The target is the transcription regulator PadR N-terminal domain-containing protein from Cuniculiplasma.

Target sequence: MKLSDEKILRGLLSIYLLREMCIKPRYGYELNREVTEKIGVELPKGTVYVLLKNLKNKGLIENEGSCEEDHQKAVIYRITDKGHEFVKSHYQALRLARGMIDDILMTIDNNL

Starting antibody Fv, with heavy (HC) and light (LC) chains each numbered sequentially: VH: DVQLQESGPSLVKPSQTLSLTCSVTGDSIRYGLWSWIRKFPGNRLEYMGYVIFDGRTFYNPSLKSRISITRDTSKNQYYLDLNSVTTEDTATYYCANTVYGYWGQGTLVTVSA VL: DIVLTQSPATLSVTPGNSVSLSCRASQSIHLDLHWYQQKSHESPRLLIKYASIRASGIPSRFRGRGRGTRFRLSINSVETEDFGMYFCQQIYTGNYTFGGGTKLEIK

In silico complex, binder last:
């Protein structure tokens, strides 16, 4: 089973992408690289793109603009006000999830 | 429209702390990356550091032991403290969000006895 | 730190002529380069973001290009209001350094 197939990880990645865009607008390529480095494993190609498309469809991010270099278009995404509030609104859910994850991992570690 | 305005002393004595305030209107400093930059005589720009949305900071290594950047989100202000100044710290100081191109008007700070 | 080297240091031009300014990065910064203009007694003005995107209100005579380590700012048909300092800035990582600047002056 690949890590990219885990729904829990996809949800966290989506919020993590929004967090990164809270700092400044980002390219999809740049976000893909940073997520890969943070997780430490390579995600299937297009995983980050699918997540970004979903975030855009929800109105949480939007295109800041695009650059053309060598006839290729690079899209820069920025977080919207809805995106900022979405991240902020998940504080309690993330705290609860952290506690549940810690408990599950402890159980798994004790029963190797 | 977003506006940034520096305020603070224009003259500071050597060995003192230079303290500046940036007041921001038209956008919230709870999001984004909020910087201090200075321009030396001779037109050299130096990036001093920033504070981001969760309070984390970055400081230029050349300044790291002397610089502090803080914020007060309730006032929509962020601050520069530069300790132990010398005449070499004489410069025009800007607050800015350089990613979006927002700059204050700049304030000249002279360090002299 | 990423060093940005701008050349030439000074560029003299007759209004109406075109110029090109160079910025070279010490390592790849992909497209994460901004160009700023600073006239005497003014704050820096963002001209080009992300190497090639003109900022709002910037005339079409300003054009940026480049990727990786080599970037150029072109100004077609320089106008008298264009004289001043031009800086590149990297926004790729860490210390968001500026280049040393190019002074554009009347010939």

All structures and effects on binding described here are computed, not measured.

The first mutant is LC Leu31Phe, at a CDR-L1 position where leucine touches only target Tyr27. Predicted affinity increases greatly, and the mutant becomes the template for further substitutions. Phenylalanine keeps that contact and also reaches target Cys67, Glu68, Glu69, Gln72 and Ala74. Nearby, LC Asp32 gains a hydrogen bond to target Tyr27, and LC Arg65 a salt bridge to target Glu69. The broad ring probably covers a strand surface that leucine cannot span.

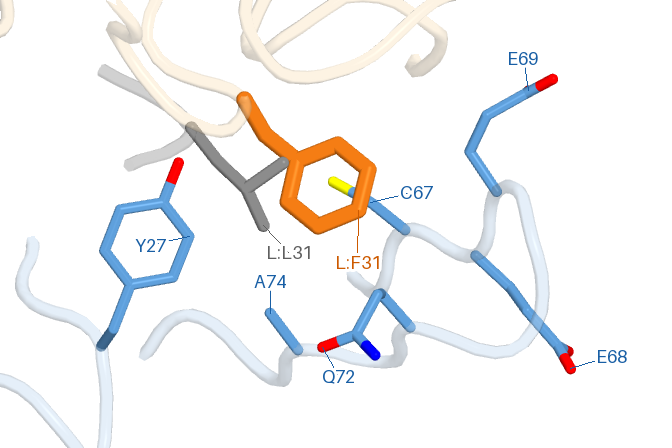
LC Leu31Phe, with the old side chain gray, the new one orange, and target Tyr27, Cys67, Glu68, Glu69, Gln72 and Ala74 blue. Only one of the repeated predictions is pictured each time, with dashes for its possible hydrogen bonds; the description keeps to bonds found in a majority of the models.

LC His30Leu + LC Ile91Trp replaces a histidine that grazes target Tyr29 and an isoleucine whose backbone hydrogen-bonds to target Lys24. The pair underperforms the template in silico. Leucine lies against target Tyr27, Tyr29 and Glu69, and tryptophan keeps the backbone bond. However, HC Tyr100 loses target Pro25, and LC Phe31 loses target Glu68 and Gln72. The bulky indole may displace its neighbours, although either substitution could be responsible.

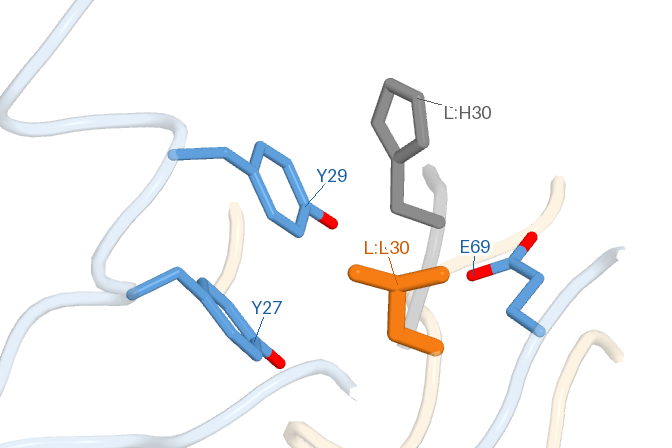
LC His30Leu beside target Tyr27, Tyr29 and Glu69.

HC Tyr31Arg changes a CDR-H1 tyrosine that rests on target Cys22 and His84. It is predicted to be tolerated, with no clear gain, and is not kept. Arginine holds target His84 and forms a salt bridge with target Asp81, which may simply offset the lost cysteine contact.

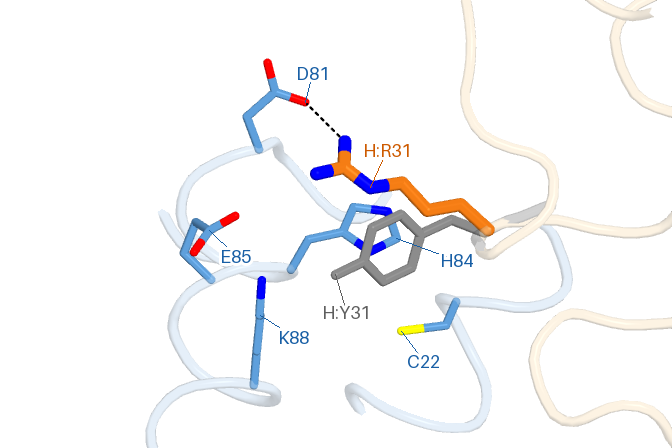
HC Tyr31Arg with target Cys22, Asp81, His84, Glu85 and Lys88.

HC Arg56Ser + LC Phe31Leu removes a positive charge near target Arg19, together with the ring spanning target Tyr27 and the adjacent strands. Predicted binding is much weaker. Serine finds no stable partner, leucine touches only target Tyr27, and LC Arg65 and LC Gly66 lose their bonds to target Glu69. Any relief of repulsion seems small beside the loss of the ring.

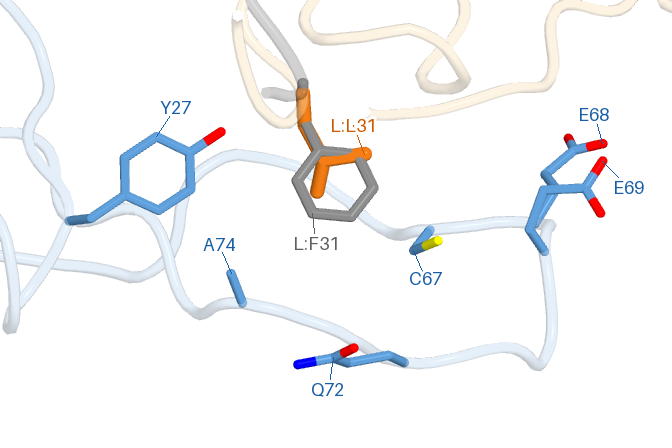
LC Phe31Leu facing target Tyr27, Cys67, Glu68, Glu69, Gln72 and Ala74.

LC Lys49Arg alters a framework lysine that pairs with target Glu64 and lies near the similarly charged target Arg78. The mutant comes out behind in the prediction. Arginine retains the salt bridge and packs against the glutamate, while HC Tyr31 loses target Cys22 and LC Phe31 loses target Gln72. The local contacts do not explain the decrease.

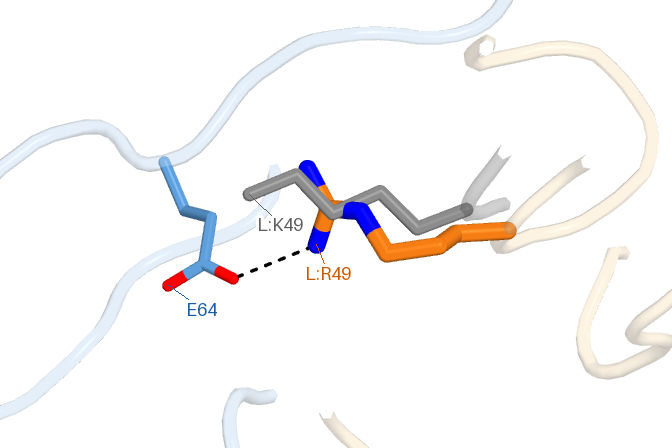
LC Lys49Arg opposite target Glu64.

In HC Tyr31Phe + HC Val99Pro + LC Ile53Leu, the original tyrosine contacts target Cys22 and His84, the valine brushes target Lys24 and Pro25, and the isoleucine lies along target Gly65, Ser66 and Cys67. Predicted affinity decreases. Phenylalanine preserves the tyrosine's contacts and proline meets target Lys24, but leucine keeps only target Gly65, and LC Gly66 loses its bond to target Glu69. Poorer coverage of the strand is a plausible cause, though proline might also constrain CDR-H3.

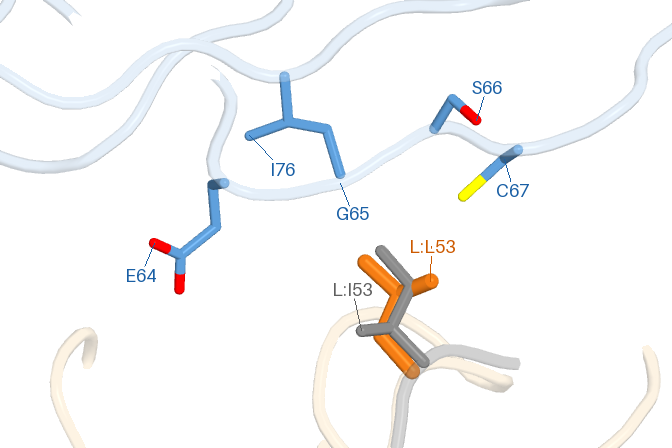
LC Ile53Leu alongside target Glu64 to Cys67 and Ile76.

HC Tyr31Gln again replaces the ring lying on target Cys22 and His84. Predicted binding is essentially unchanged, and the template stays. Glutamine both touches and hydrogen-bonds to target His84, suggesting that a polar side chain serves about as well as an aromatic one against this helix.

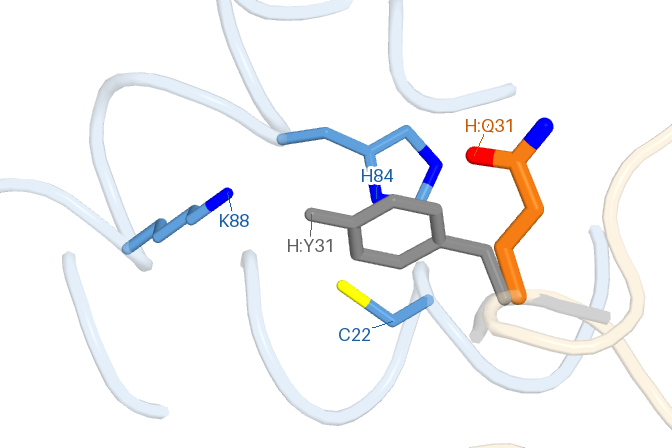
HC Tyr31Gln near target Cys22, His84 and Lys88.

HC Tyr31Arg + LC Tyr50Phe changes that same HC tyrosine and a CDR-L2 tyrosine that contacts target Ile76. This mutant outperforms the template in silico and replaces it. Arginine again pairs with target Asp81, while phenylalanine sits against target Pro25, Tyr27 and Ile76, and LC Phe31 gains a backbone hydrogen bond to target Tyr27. Because the arginine alone is neutral, the gain appears to need LC Phe50, whose ring may settle more closely without a hydroxyl to accommodate.

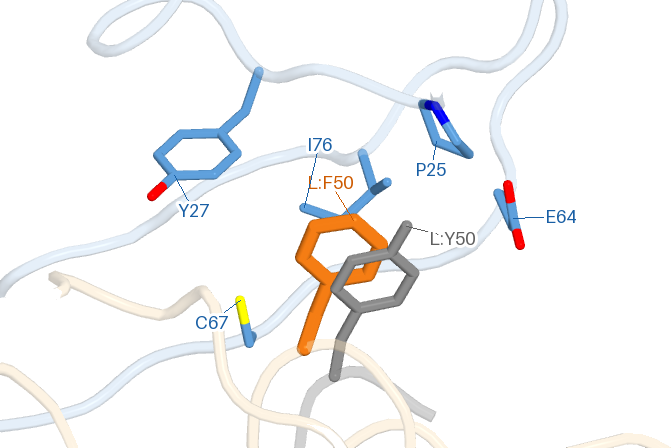
LC Tyr50Phe among target Pro25, Tyr27, Glu64, Cys67 and Ile76.

HC Arg31Tyr + HC Arg56Gln exchanges the arginine that contacts target Asp81 and His84 and the one near target Arg19. Predicted binding is weaker. Tyrosine returns to target Cys22 and His84, glutamine only skims target Arg19, and LC Phe50 loses target Tyr27. The salt bridge may matter more in this template, or HC Arg56 may be useful despite its charge.

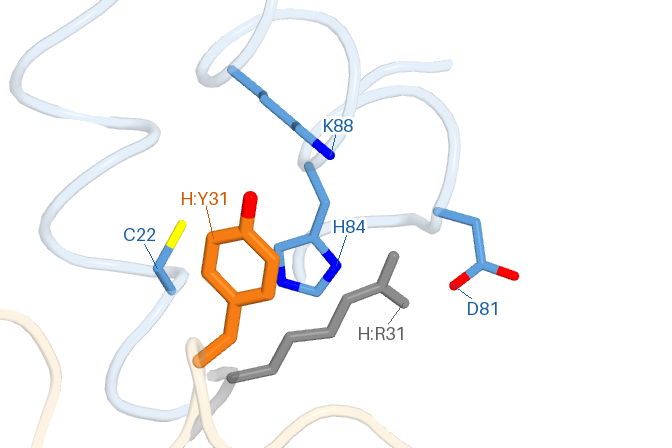
HC Arg31Tyr with target Cys22, Asp81, His84 and Lys88.

LC Phe50Tyr + LC Tyr96Arg alters the ring on target Pro25, Tyr27 and Ile76, along with a CDR-L3 tyrosine hydrogen-bonded to target Lys24. The combination is predicted to be damaging. LC Tyr50 touches only target Ile76, and the arginine replaces a hydrogen bond with a positive charge beside target Lys24. Both looser packing and repulsion could contribute.

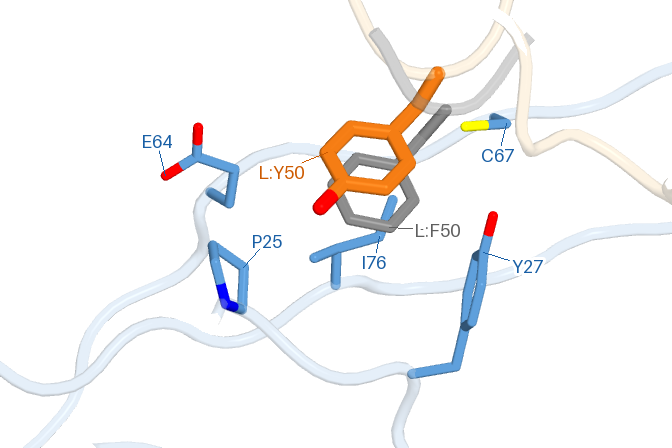
LC Phe50Tyr among target Pro25, Tyr27, Glu64, Cys67 and Ile76.

LC Phe31Leu, now alone, replaces the ring that contacts target Tyr27, Cys67, Glu68, Glu69, Gln72 and Ala74. Predicted affinity decreases sharply. Leucine retains the packing and backbone bond at target Tyr27 but none of the strand contacts. LC Arg65 and LC Gly66 release target Glu69, although LC Arg67 gains a salt bridge to target Asp70. The ring thus seems to support neighbouring framework interactions as well as making its own.

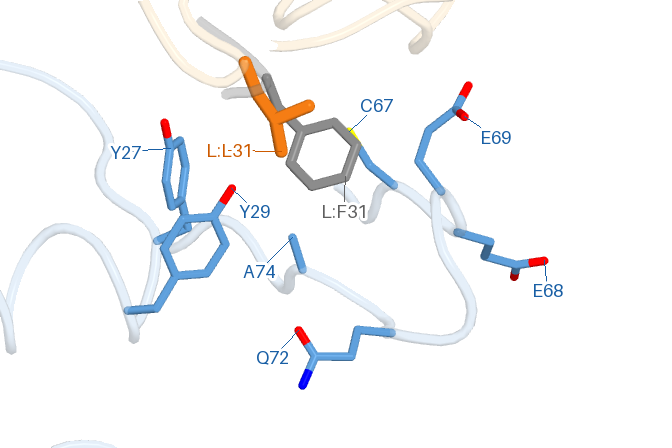
LC Phe31Leu with target Tyr27, Tyr29, Cys67 to Glu69, Gln72 and Ala74.

HC Val99Ile enlarges a CDR-H3 residue that sits against target Lys24 and Pro25. The mutant comes out level in the prediction and is not adopted. Isoleucine touches the same residues, so its extra carbon apparently adds little, and LC Tyr96 loses its hydrogen bond to target Lys24.

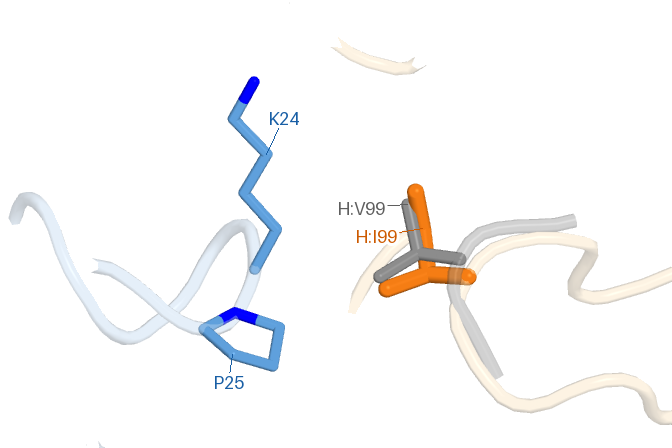
HC Val99Ile beside target Lys24 and Pro25.

HC Arg31Tyr + HC Gly32Ile + LC Ile91Gln replaces the arginine paired with target Asp81, a glycine bonded backbone to backbone with target Cys22, and the isoleucine whose backbone bonds to target Lys24. It underperforms by a wide margin in silico. Both backbone bonds persist, the new isoleucine touches target Ile23, and the arginine's salt bridge disappears. LC Asp32 switches from target Tyr27 to Lys24, and HC Tyr100 leaves target Pro25. This rearrangement around the target loop may be costly, but no single substitution can be blamed.

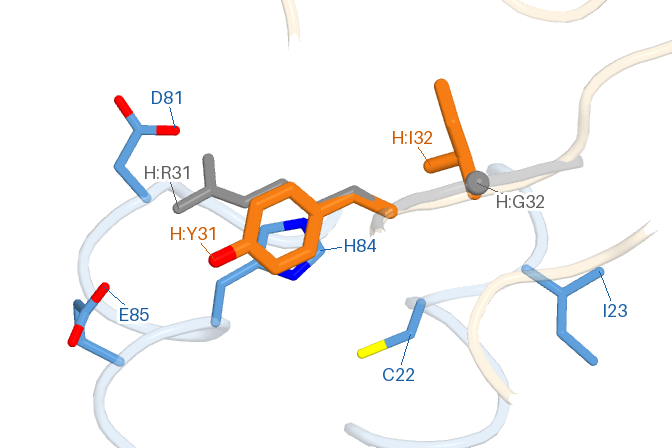
HC Arg31Tyr + HC Gly32Ile with target Cys22, Ile23, Asp81, His84 and Glu85.

HC Phe53Arg + HC Arg56Val changes two CDR-H2 residues, the phenylalanine covering target Cys22 and Ile23 and the arginine near target Arg19. Predicted binding is far weaker. The complex cannot be modelled reliably, so the new contacts are unknown. One possibility is that a positive charge suits this hydrophobic patch poorly, especially with target Arg19 nearby.

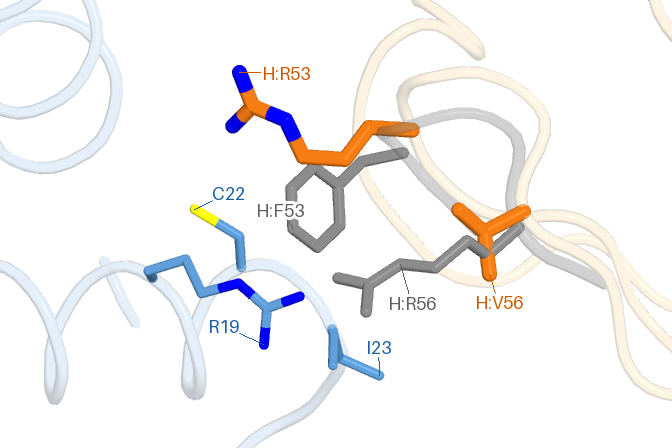
HC Phe53Arg + HC Arg56Val superimposed on the template's pose, with target Arg19, Cys22 and Ile23.

LC Phe50Ile puts a branched aliphatic side chain in place of the ring on target Pro25, Tyr27 and Ile76. The mutant comes out far behind in the prediction, and no dependable binding orientation emerges. Hydrophobicity alone seems insufficient here, and the site probably needs the reach and flat face of a ring.

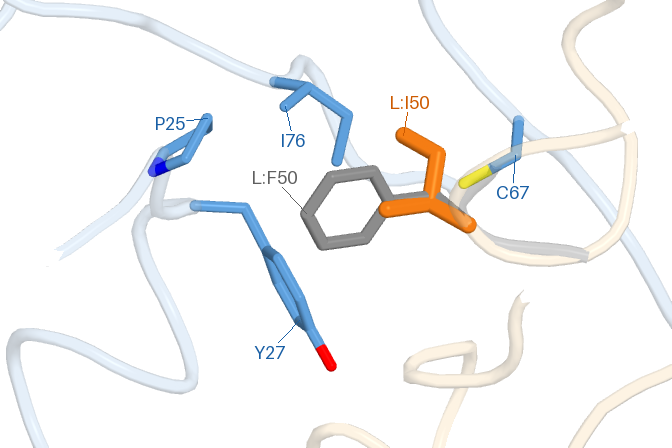
LC Phe50Ile superimposed on the template's pose, with target Pro25, Tyr27, Cys67 and Ile76.

HC Val99Ile + LC His30Leu + LC Lys49Arg changes the valine on target Lys24 and Pro25, the histidine on target Tyr29 and the lysine paired with target Glu64. Together they are predicted to be advantageous, and all are kept. Isoleucine and arginine retain their predecessors' partners, while leucine spreads over target Tyr27, Tyr29 and Glu30. HC Tyr100 leaves target Arg78 to touch and hydrogen-bond with target Glu64, and LC Tyr92 loses target Arg33. Earlier, the isoleucine alone is neutral, the arginine alone unfavourable and the leucine part of an unfavourable pair, so the benefit probably depends on the combination or on the changed template.

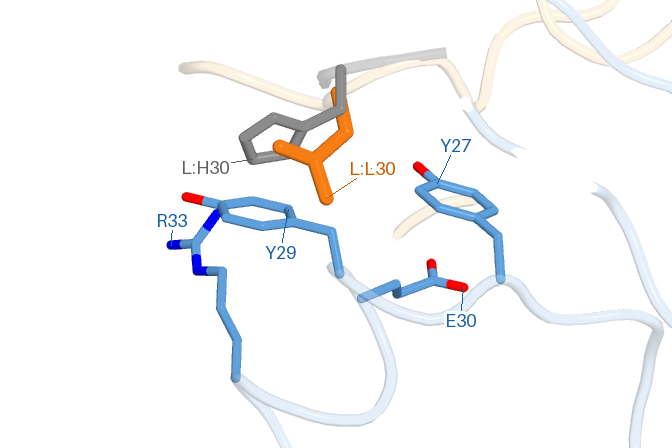
LC His30Leu beside target Tyr27, Tyr29, Glu30 and Arg33.

This mutant is the best design overall, with predicted binding far stronger than at the start. It carries HC Tyr31Arg + HC Val99Ile + LC His30Leu + LC Leu31Phe + LC Lys49Arg + LC Tyr50Phe.

Final sequence: VH: DVQLQESGPSLVKPSQTLSLTCSVTGDSIRRGLWSWIRKFPGNRLEYMGYVIFDGRTFYNPSLKSRISITRDTSKNQYYLDLNSVTTEDTATYYCANTIYGYWGQGTLVTVSA VL: DIVLTQSPATLSVTPGNSVSLSCRASQSILFDLHWYQQKSHESPRLLIRFASIRASGIPSRFRGRGRGTRFRLSINSVETEDFGMYFCQQIYTGNYTFGGGTKLEIK

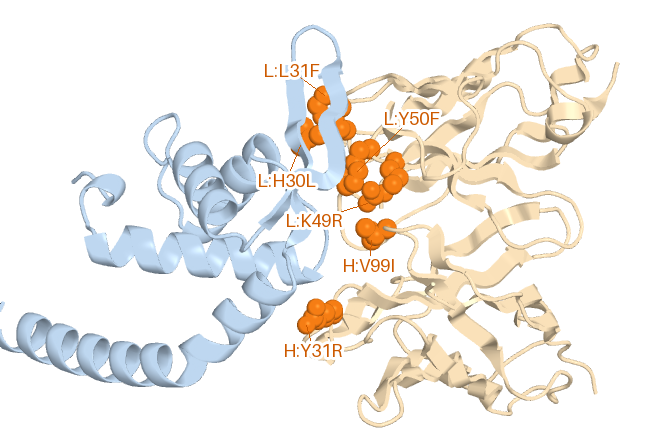
The final complex, with the target pale blue, the binder pale orange and the side chains that differ from the start as orange spheres.

Above all, the predictions favour two phenylalanines around target Tyr27: LC Phe31, which extends onto the strands between target Cys67 and Ala74, and LC Phe50, which also meets target Pro25 and Ile76. Around these, they favour nonpolar side chains, with HC Phe53 on target Cys22 and Ile23, valine or isoleucine at HC 99 on target Lys24 and Pro25, and, in the final combination, LC Leu30 on target Tyr29. The preferred polar contacts join LC Arg65 and LC Gly66 to target Glu69, a basic residue at LC 49 to target Glu64, the HC Gly32 backbone to target Cys22, and CDR-L3 to target Lys24. HC 31 is more permissive, accepting tyrosine, glutamine or arginine against target His84, with arginine also reaching target Asp81.

The predictions most clearly disfavour leucine at LC 31 and isoleucine at LC 50. Evidence from combined substitutions also argues, less firmly, against arginine at HC 53 or LC 96, bulk at HC 32, leucine at LC 53, and replacement of LC Ile91 or HC Arg56.